The starting design is a 71-residue minibinder that sits against an SH3 domain-binding glutamic acid-rich-like protein from Phlebobranchia, on a surface made mostly of loops.

Target sequence, possibly one domain of the protein: MGIVVYTTSVFLDKSMRDHQDKVLQFLEVNNIEAEIIDLTMHTSARDVMLERMPEDKKNGKVLPPQVFNGDVYCGSYEDFFLASEEGLPFSFFRIPPPPNSYEEKLLIKKNGCP

Starting binder sequence: SEPVSYEDFSPEDQRLVRRREREARRALEAERSRALSAGQPGSALSRSDVEWLTFMAAAQVARENQARRNQ

Predicted structure:
Amino acid sequence: MGIVVYTTSVFLDKSMRDHQDKVLQFLEVNNIEAEIIDLTMHTSARDVMLERMPEDKKNGKVLPPQVFNGDVYCGSYEDFFLASEEGLPFSFFRIPPPPNSYEEKLLIKKNGCP
Amino acid sequence: SEPVSYEDFSPEDQRLVRRREREARRALEAERSRALSAGQPGSALSRSDVEWLTFMAAAQVARENQARRNQ
């Protein structure tokens, strides 16, 4: 199982909608496959999401969007934003960047390998 | 289902969301207060806790509105 994104169709404010849209748009633009689980439509899904999240993250960042890759918790929008500001959005999703991309070059420079 | 923002709920529905959030918050605060008195780890509600409770209340109101429209 690859990337899973917990989403919502009900937003507390426009900022929440914008944040979710940015995560989903990144996936769409880069043709990254992901399973979308809408918390509004799946009443049991929030309990599953919370169970999968690290205990220390449950105190702060529990609203959608929440991103997983397999059993690994990737983060919320804030984590995606911070990774993107560092030039590492593919690393946020725990997937390799495209060959010859800016992010690949950053990872080689930082770690000595892609 | 069509995406909706709490800001676009009717004033009546917004009041219902706030009421339900307050009720849920008081219940959770009481639960955490009892846990602390029993020697268990517990904490005051955070801003994220309140946002989650408000989200749950808004989602429930949206589901109820959809059910009424389908009647």

The structures and binding effects described here are computed, not measured. The binder's N-terminal loop runs alongside target residues S9 to D13, with V4 and Y6 making backbone hydrogen bonds. Its second helix lays W52, F55 and M56 against a patch that includes target L12, R46, L63 and P64. Mutations are always in the binder. Each variant is made from, and compared with, the incumbent, meaning the best design so far.

Q: Give a verdict on E2L with V4A: is predicted binding tighter, looser or the same?

A: Looser. In the starting loop, E2 only grazes target S9, while V4 rests on target V10 and pairs its backbone with target S9 and F11. The variant cannot be placed reliably. A smaller side chain at position 4 may support that pairing less well, but neither mutation can be singled out.

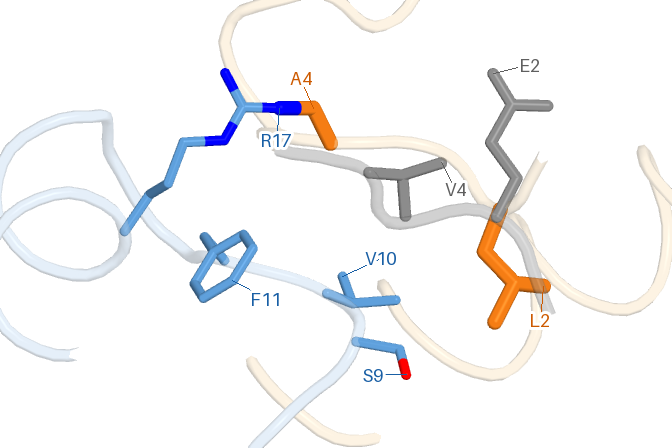
V4A and E2L near target S9, V10, F11 and R17, with old side chains gray, new ones orange and target residues blue. The close-ups each come from a single predicted structure, whose polar contacts are dashed; the description keeps to bonds found in a majority of the models.

Q: Classify the predicted effect of P3K on binding: increased, decreased or unchanged.

A: Essentially unchanged. The loop proline is only lightly in touch with the target. Lysine lies against target F11 and forms a salt bridge with target D21, and binder S1 gains a hydrogen bond, while binder F55 loses target P64. The changes may offset one another, and the incumbent stays.

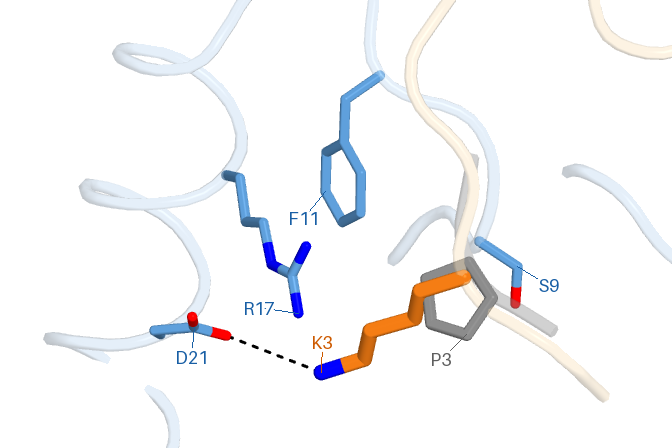
P3K with target S9, F11, R17 and D21.

Q: Does R63Q reduce the binder's predicted affinity?

A: No, affinity seems steady. On the second helix, arginine leans on target T43, whereas glutamine merely brushes target T40 and M41. The arginine's contact appears to contribute little, and the mutation is not kept.

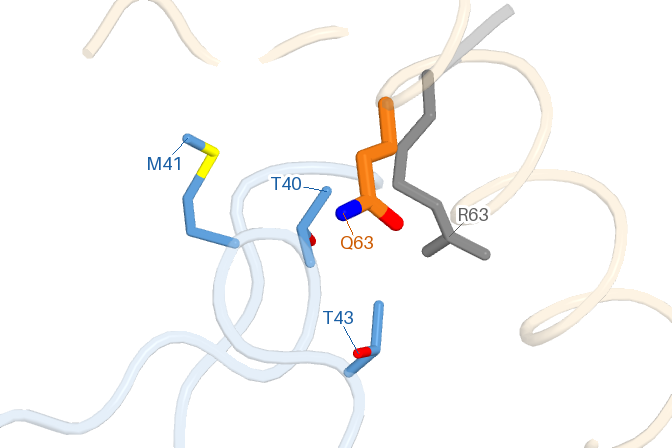
R63Q with target T40, M41 and T43.

Q: Categorise E2I with E7K as predicted: affinity-enhancing, affinity-reducing or affinity-neutral.

A: Affinity-reducing. Before the mutations, E2 skims target S9 and E7 lies against target D13. Afterwards, no dependable binding position emerges. Reversing the charge at position 7 could be unfavorable near target K14, but the isoleucine may also be responsible.

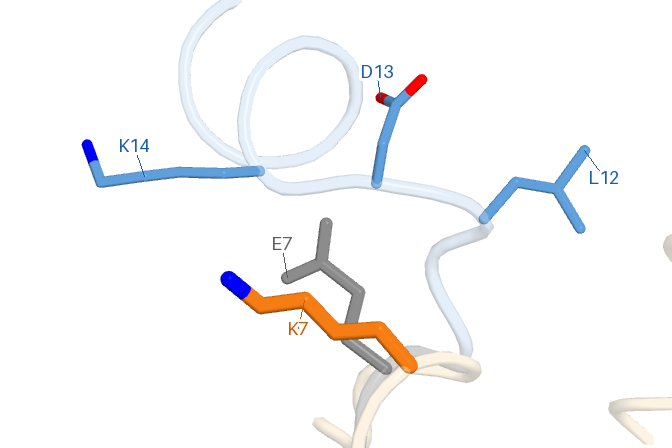
E7K with target L12, D13 and K14.

Q: Is A59Q worth synthesizing if the goal is tighter binding?

A: Likely yes, since predicted binding improves. Alanine on the second helix hardly reaches target V10. Glutamine fits against target V10 and T40 and hydrogen-bonds to target T8, T40 and the V10 backbone, so its amide seems to supply partners for these polar groups. Elsewhere, binder W52 gains target L50, and binder E7 bonds to the target K14 backbone while nearing the like-charged target D13. This variant becomes the incumbent.

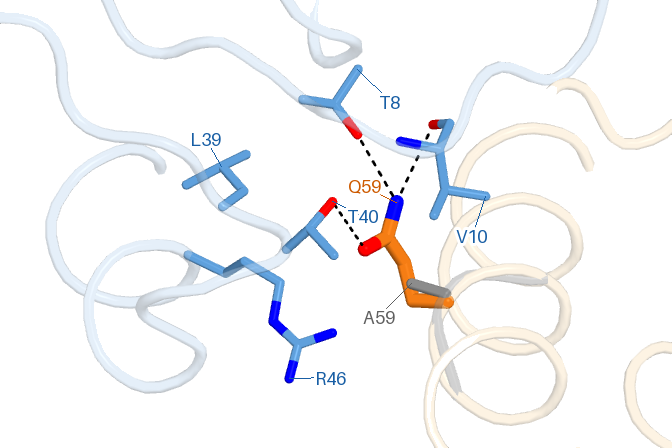
A59Q with target T8, V10, L39, T40 and R46.

Q: Is V4I with A62M expected to bind more tightly, more loosely or the same?

A: Much more loosely. Both V4 in the loop and A62 on the helix touch target V10 in the incumbent. With both enlarged, the model finds no convincing arrangement. Crowding around that valine is plausible, though either mutation could be the cause.

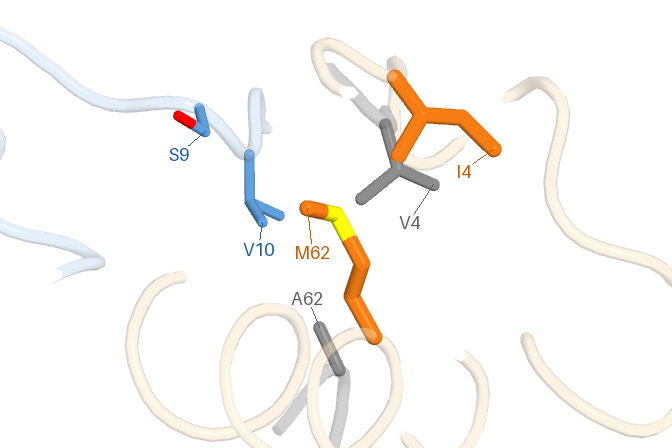
V4I and A62M with target S9 and V10.

Q: Does S43G with Q59N leave predicted binding increased, decreased or unchanged?

A: Increased. Loop position 43 has no lasting target contact as serine or glycine. The shorter asparagine still fits against target V10 and T40 and bonds to T40, but gives up the bonds to target T8 and the V10 backbone. Binder E7, T54 and A62 also lose contacts. The contacts do not explain the gain, and neither mutation can take sole credit. Both enter the incumbent.

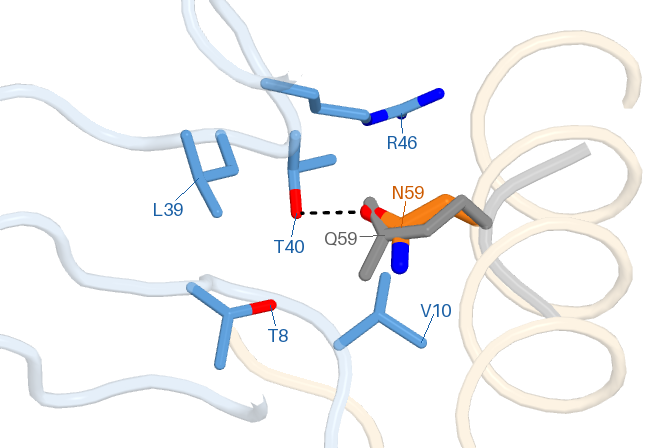
Q59N with target T8, V10, L39, T40 and R46.

Q: Does N59A lower the modelled affinity?

A: Yes, it seems to fall sharply. Alanine loses the hydrogen bond to target T40 and scarcely meets target V10. Binder S48 also loses its bond to target G60, and binder W52 parts from target M49 and L50. Asparagine apparently helps seat the whole helix, and it stays.

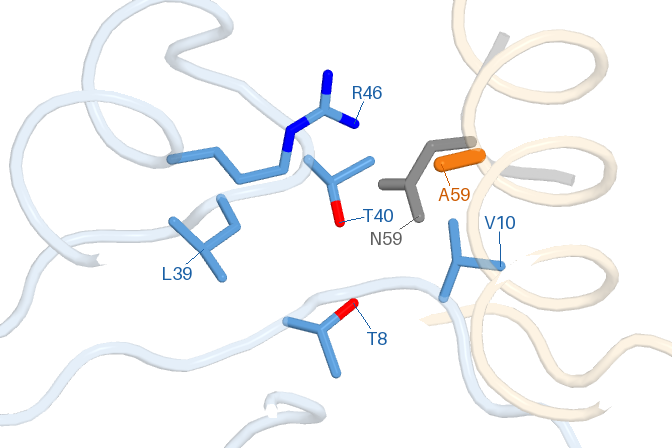
N59A with target T8, V10, L39, T40 and R46.

Q: Is F55W predicted to be affinity-enhancing, affinity-reducing or affinity-neutral?

A: Affinity-enhancing. The incumbent's phenylalanine, on the second helix, sits among target T8, M16, L63 and P64. Tryptophan trades M16 for target L12, L39 and R46, and shows hydrogen bonds to target T8 and the V10 backbone. Binder T54 also regains target L12. The larger ring probably fills this largely hydrophobic pocket better, and its NH offers a donor that phenylalanine lacks. F55W is carried forward.

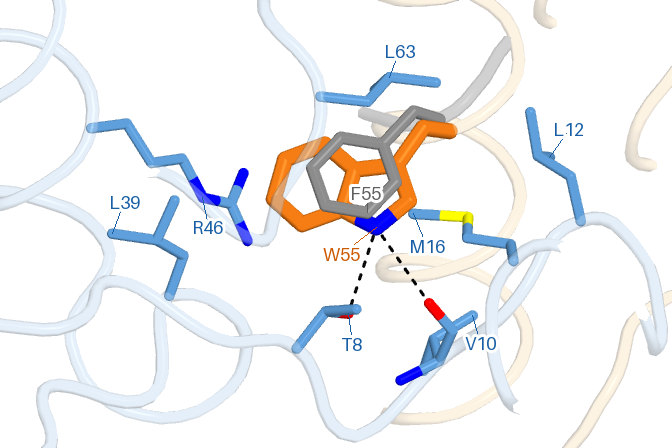
F55W with target T8, V10, L12, M16, L39, R46 and L63.

Q: Would E7M with W55Y be worth making for tighter binding?

A: No, it is predicted to bind far worse. Methionine loses the contact with target D13 and the salt bridge that E7 now makes with target K14. Tyrosine keeps a bond to target T8 and touches target M16, but loses target L39, R46 and the V10 backbone bond. Both sites give something up, so the blame cannot be apportioned.

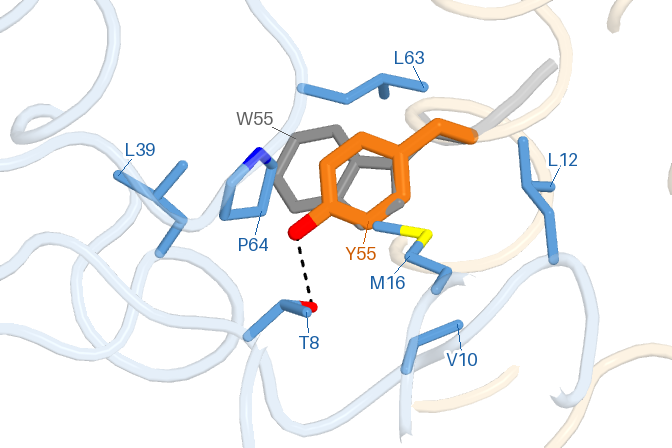
W55Y with target T8, V10, L12, M16, L39, L63 and P64.

Q: What is the predicted verdict on S48A: tighter, looser or the same?

A: About the same. This helix serine hydrogen-bonds to the backbone of target G60, while alanine simply rests against that glycine. The bond seems dispensable, perhaps because water competes for it. The incumbent keeps its serine.

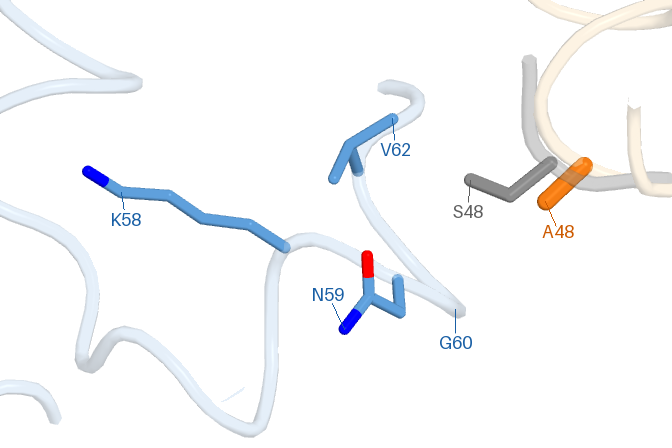
S48A with target K58, N59, G60 and V62.

Q: Classify computed binding after E7N as increased, decreased or unchanged.

A: Decreased. The neutral, shorter asparagine loses both target D13 and the salt bridge to target K14, retaining only a glancing contact with target L12. Binder T54 slips off that leucine too. Glutamate's charge and reach probably help hold the loop.

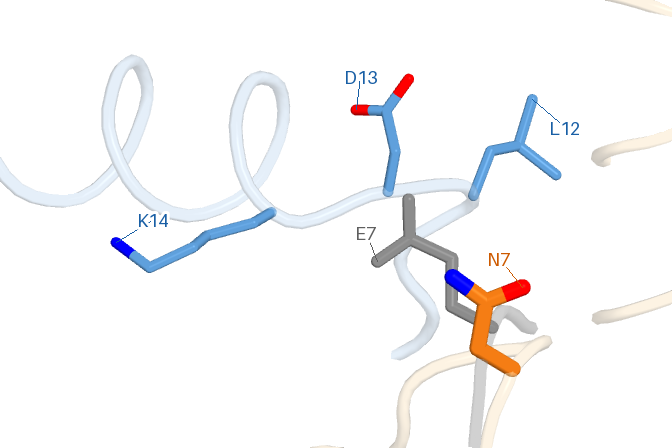
E7N with target L12, D13 and K14.

Q: Does E7I reduce predicted affinity?

A: Yes, affinity seems to decrease. Isoleucine makes no persistent target contact in place of glutamate's, and binder W55 loses target R46. Polar and hydrophobic replacements both fall short, which supports a role for the charge pairing with target K14.

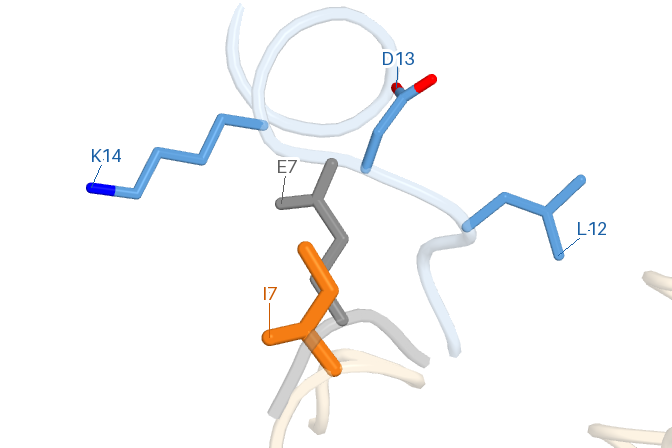
E7I with target L12, D13 and K14.

Q: Categorise the expected effect of D49E: affinity-enhancing, affinity-reducing or affinity-neutral.

A: Affinity-neutral. Neither acid at this helix position engages the target consistently, so lengthening the side chain while keeping its charge has little to alter. The incumbent stands.

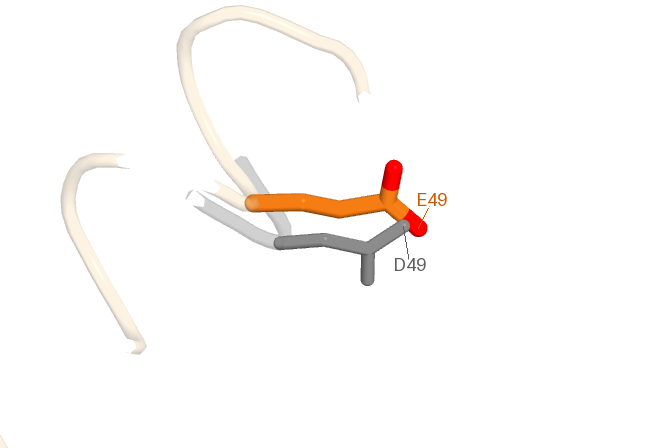
D49E, with no target residue close enough to be drawn.

Q: Is S48N worth synthesizing in pursuit of tighter binding?

A: Probably not, as predicted binding looks unchanged. Asparagine exchanges serine's bond to the target G60 backbone for contact with target G60 and K61. Together with the alanine result, this suggests a tolerant position, and the mutation is not kept.

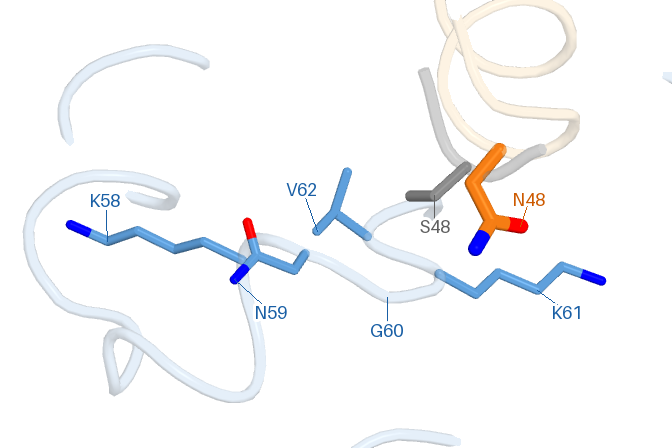
S48N with target K58, N59, G60, K61 and V62.

Q: Give a verdict on N59K: tighter, looser or the same in the model?

A: Far looser. Asparagine nestles against target V10 and T40 and bonds to the latter, whereas the lysine variant has no trustworthy docked structure. A long, positive side chain may be hard to accommodate in this spot near target R46, though no modelled contacts confirm that.

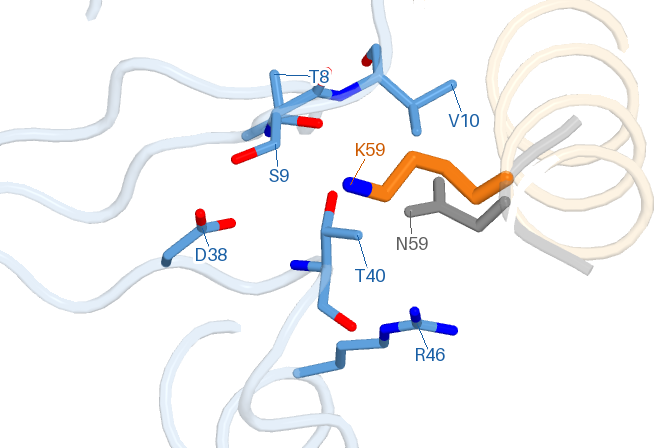
N59K, laid onto the earlier design's pose, with target T8, S9, V10, D38, T40 and R46.

Q: With A58V, is predicted binding increased, decreased or unchanged?

A: Decreased. Alanine on the second helix just skims target V10, and valine presses against both V10 and target L12. However, binder W55 loses target T8 and L12, and binder W52 loses target L50, while binder S48 picks up contacts around target K58 to V62. The branched side chain seems to shift the helix at the expense of its tryptophans.

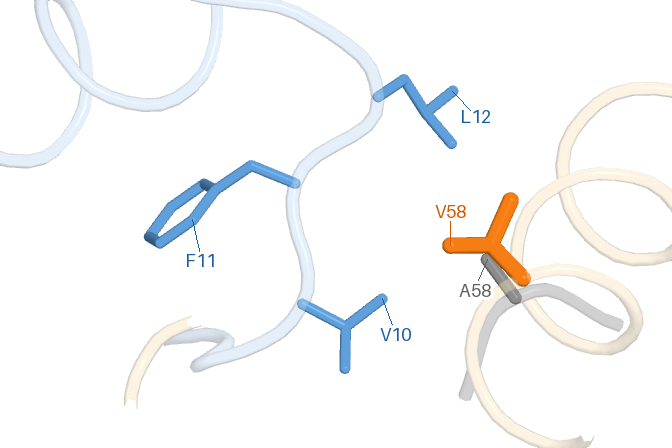
A58V with target V10, F11 and L12.

Q: Does S5F weaken the binder's computed affinity?

A: No, affinity seems to increase. The loop serine makes only faint contact, whereas phenylalanine lies against target F11, D13, K14 and R17. Its ring probably benefits from the neighboring aromatic ring and the long lysine and arginine side chains. Binder P3 also settles onto target F11 and R17, although binder V4, E7 and T54 lose contact with target V10, D13 and L12, respectively. S5F joins the incumbent.

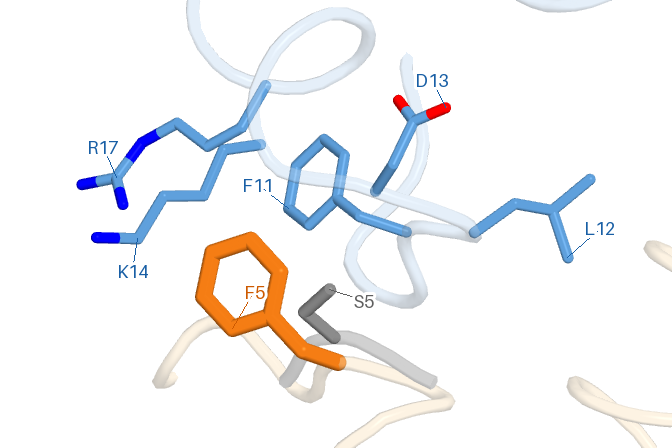
S5F with target F11, L12, D13, K14 and R17.

Q: Does the prediction make E2Q affinity-enhancing, affinity-reducing or affinity-neutral?

A: Affinity-neutral. Glutamate and glutamine both only graze target S9, so the charge at this loop position appears unimportant. The incumbent is unchanged.

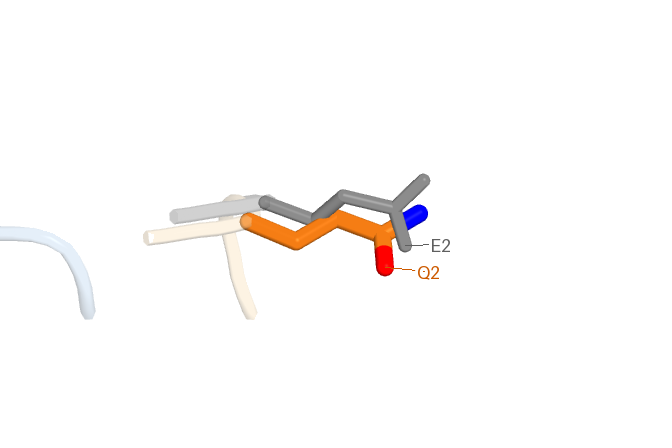
E2Q, with no target residue near enough to be shown.

The best design overall carries S5F, S43G, F55W and A59N, the last reached by way of glutamine. It is predicted to bind far better than the starting design, and its interface is modelled with confidence.

Final binder sequence: SEPVFYEDFSPEDQRLVRRREREARRALEAERSRALSAGQPGGALSRSDVEWLTWMAANQVARENQARRNQ

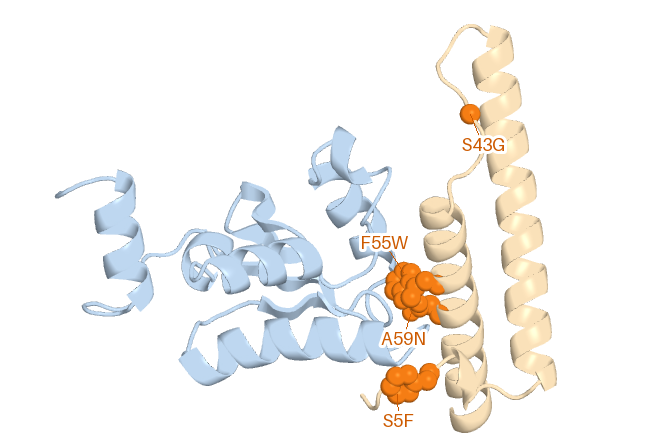
The whole final complex, with the target pale blue, the binder pale orange and side chains that differ from the start as orange spheres.

On the second helix, the predictions favor tryptophan at binder position 55, filling the pocket lined by target T8, L12, M16, L39, R46, L63 and P64 and offering a hydrogen-bond donor. Position 59 needs a neutral amide that fits against target V10 and bonds to target T40. Asparagine serves in the best design, while alanine and lysine fare much worse. Binder W52 covers target R46, M49, V62 and L63 alongside them, though it is never varied.

In the N-terminal loop, the predictions favor an aromatic ring at position 5, against target F11, K14 and R17, with V4 and Y6 maintaining the backbone pairing. Glutamate is preferred at position 7, near target K14, although that preference is seen before S5F and E7 is not among the final design's main contacts.

Positions 2, 3, 48, 49 and 63 tolerate the single mutations tried, with no predicted gain. The predictions argue against a bulkier, branched residue at position 58, and, less certainly because the mutations come in pairs, against altering V4 or enlarging A62. Added contact near target V10 is a poor trade if it displaces the tryptophans.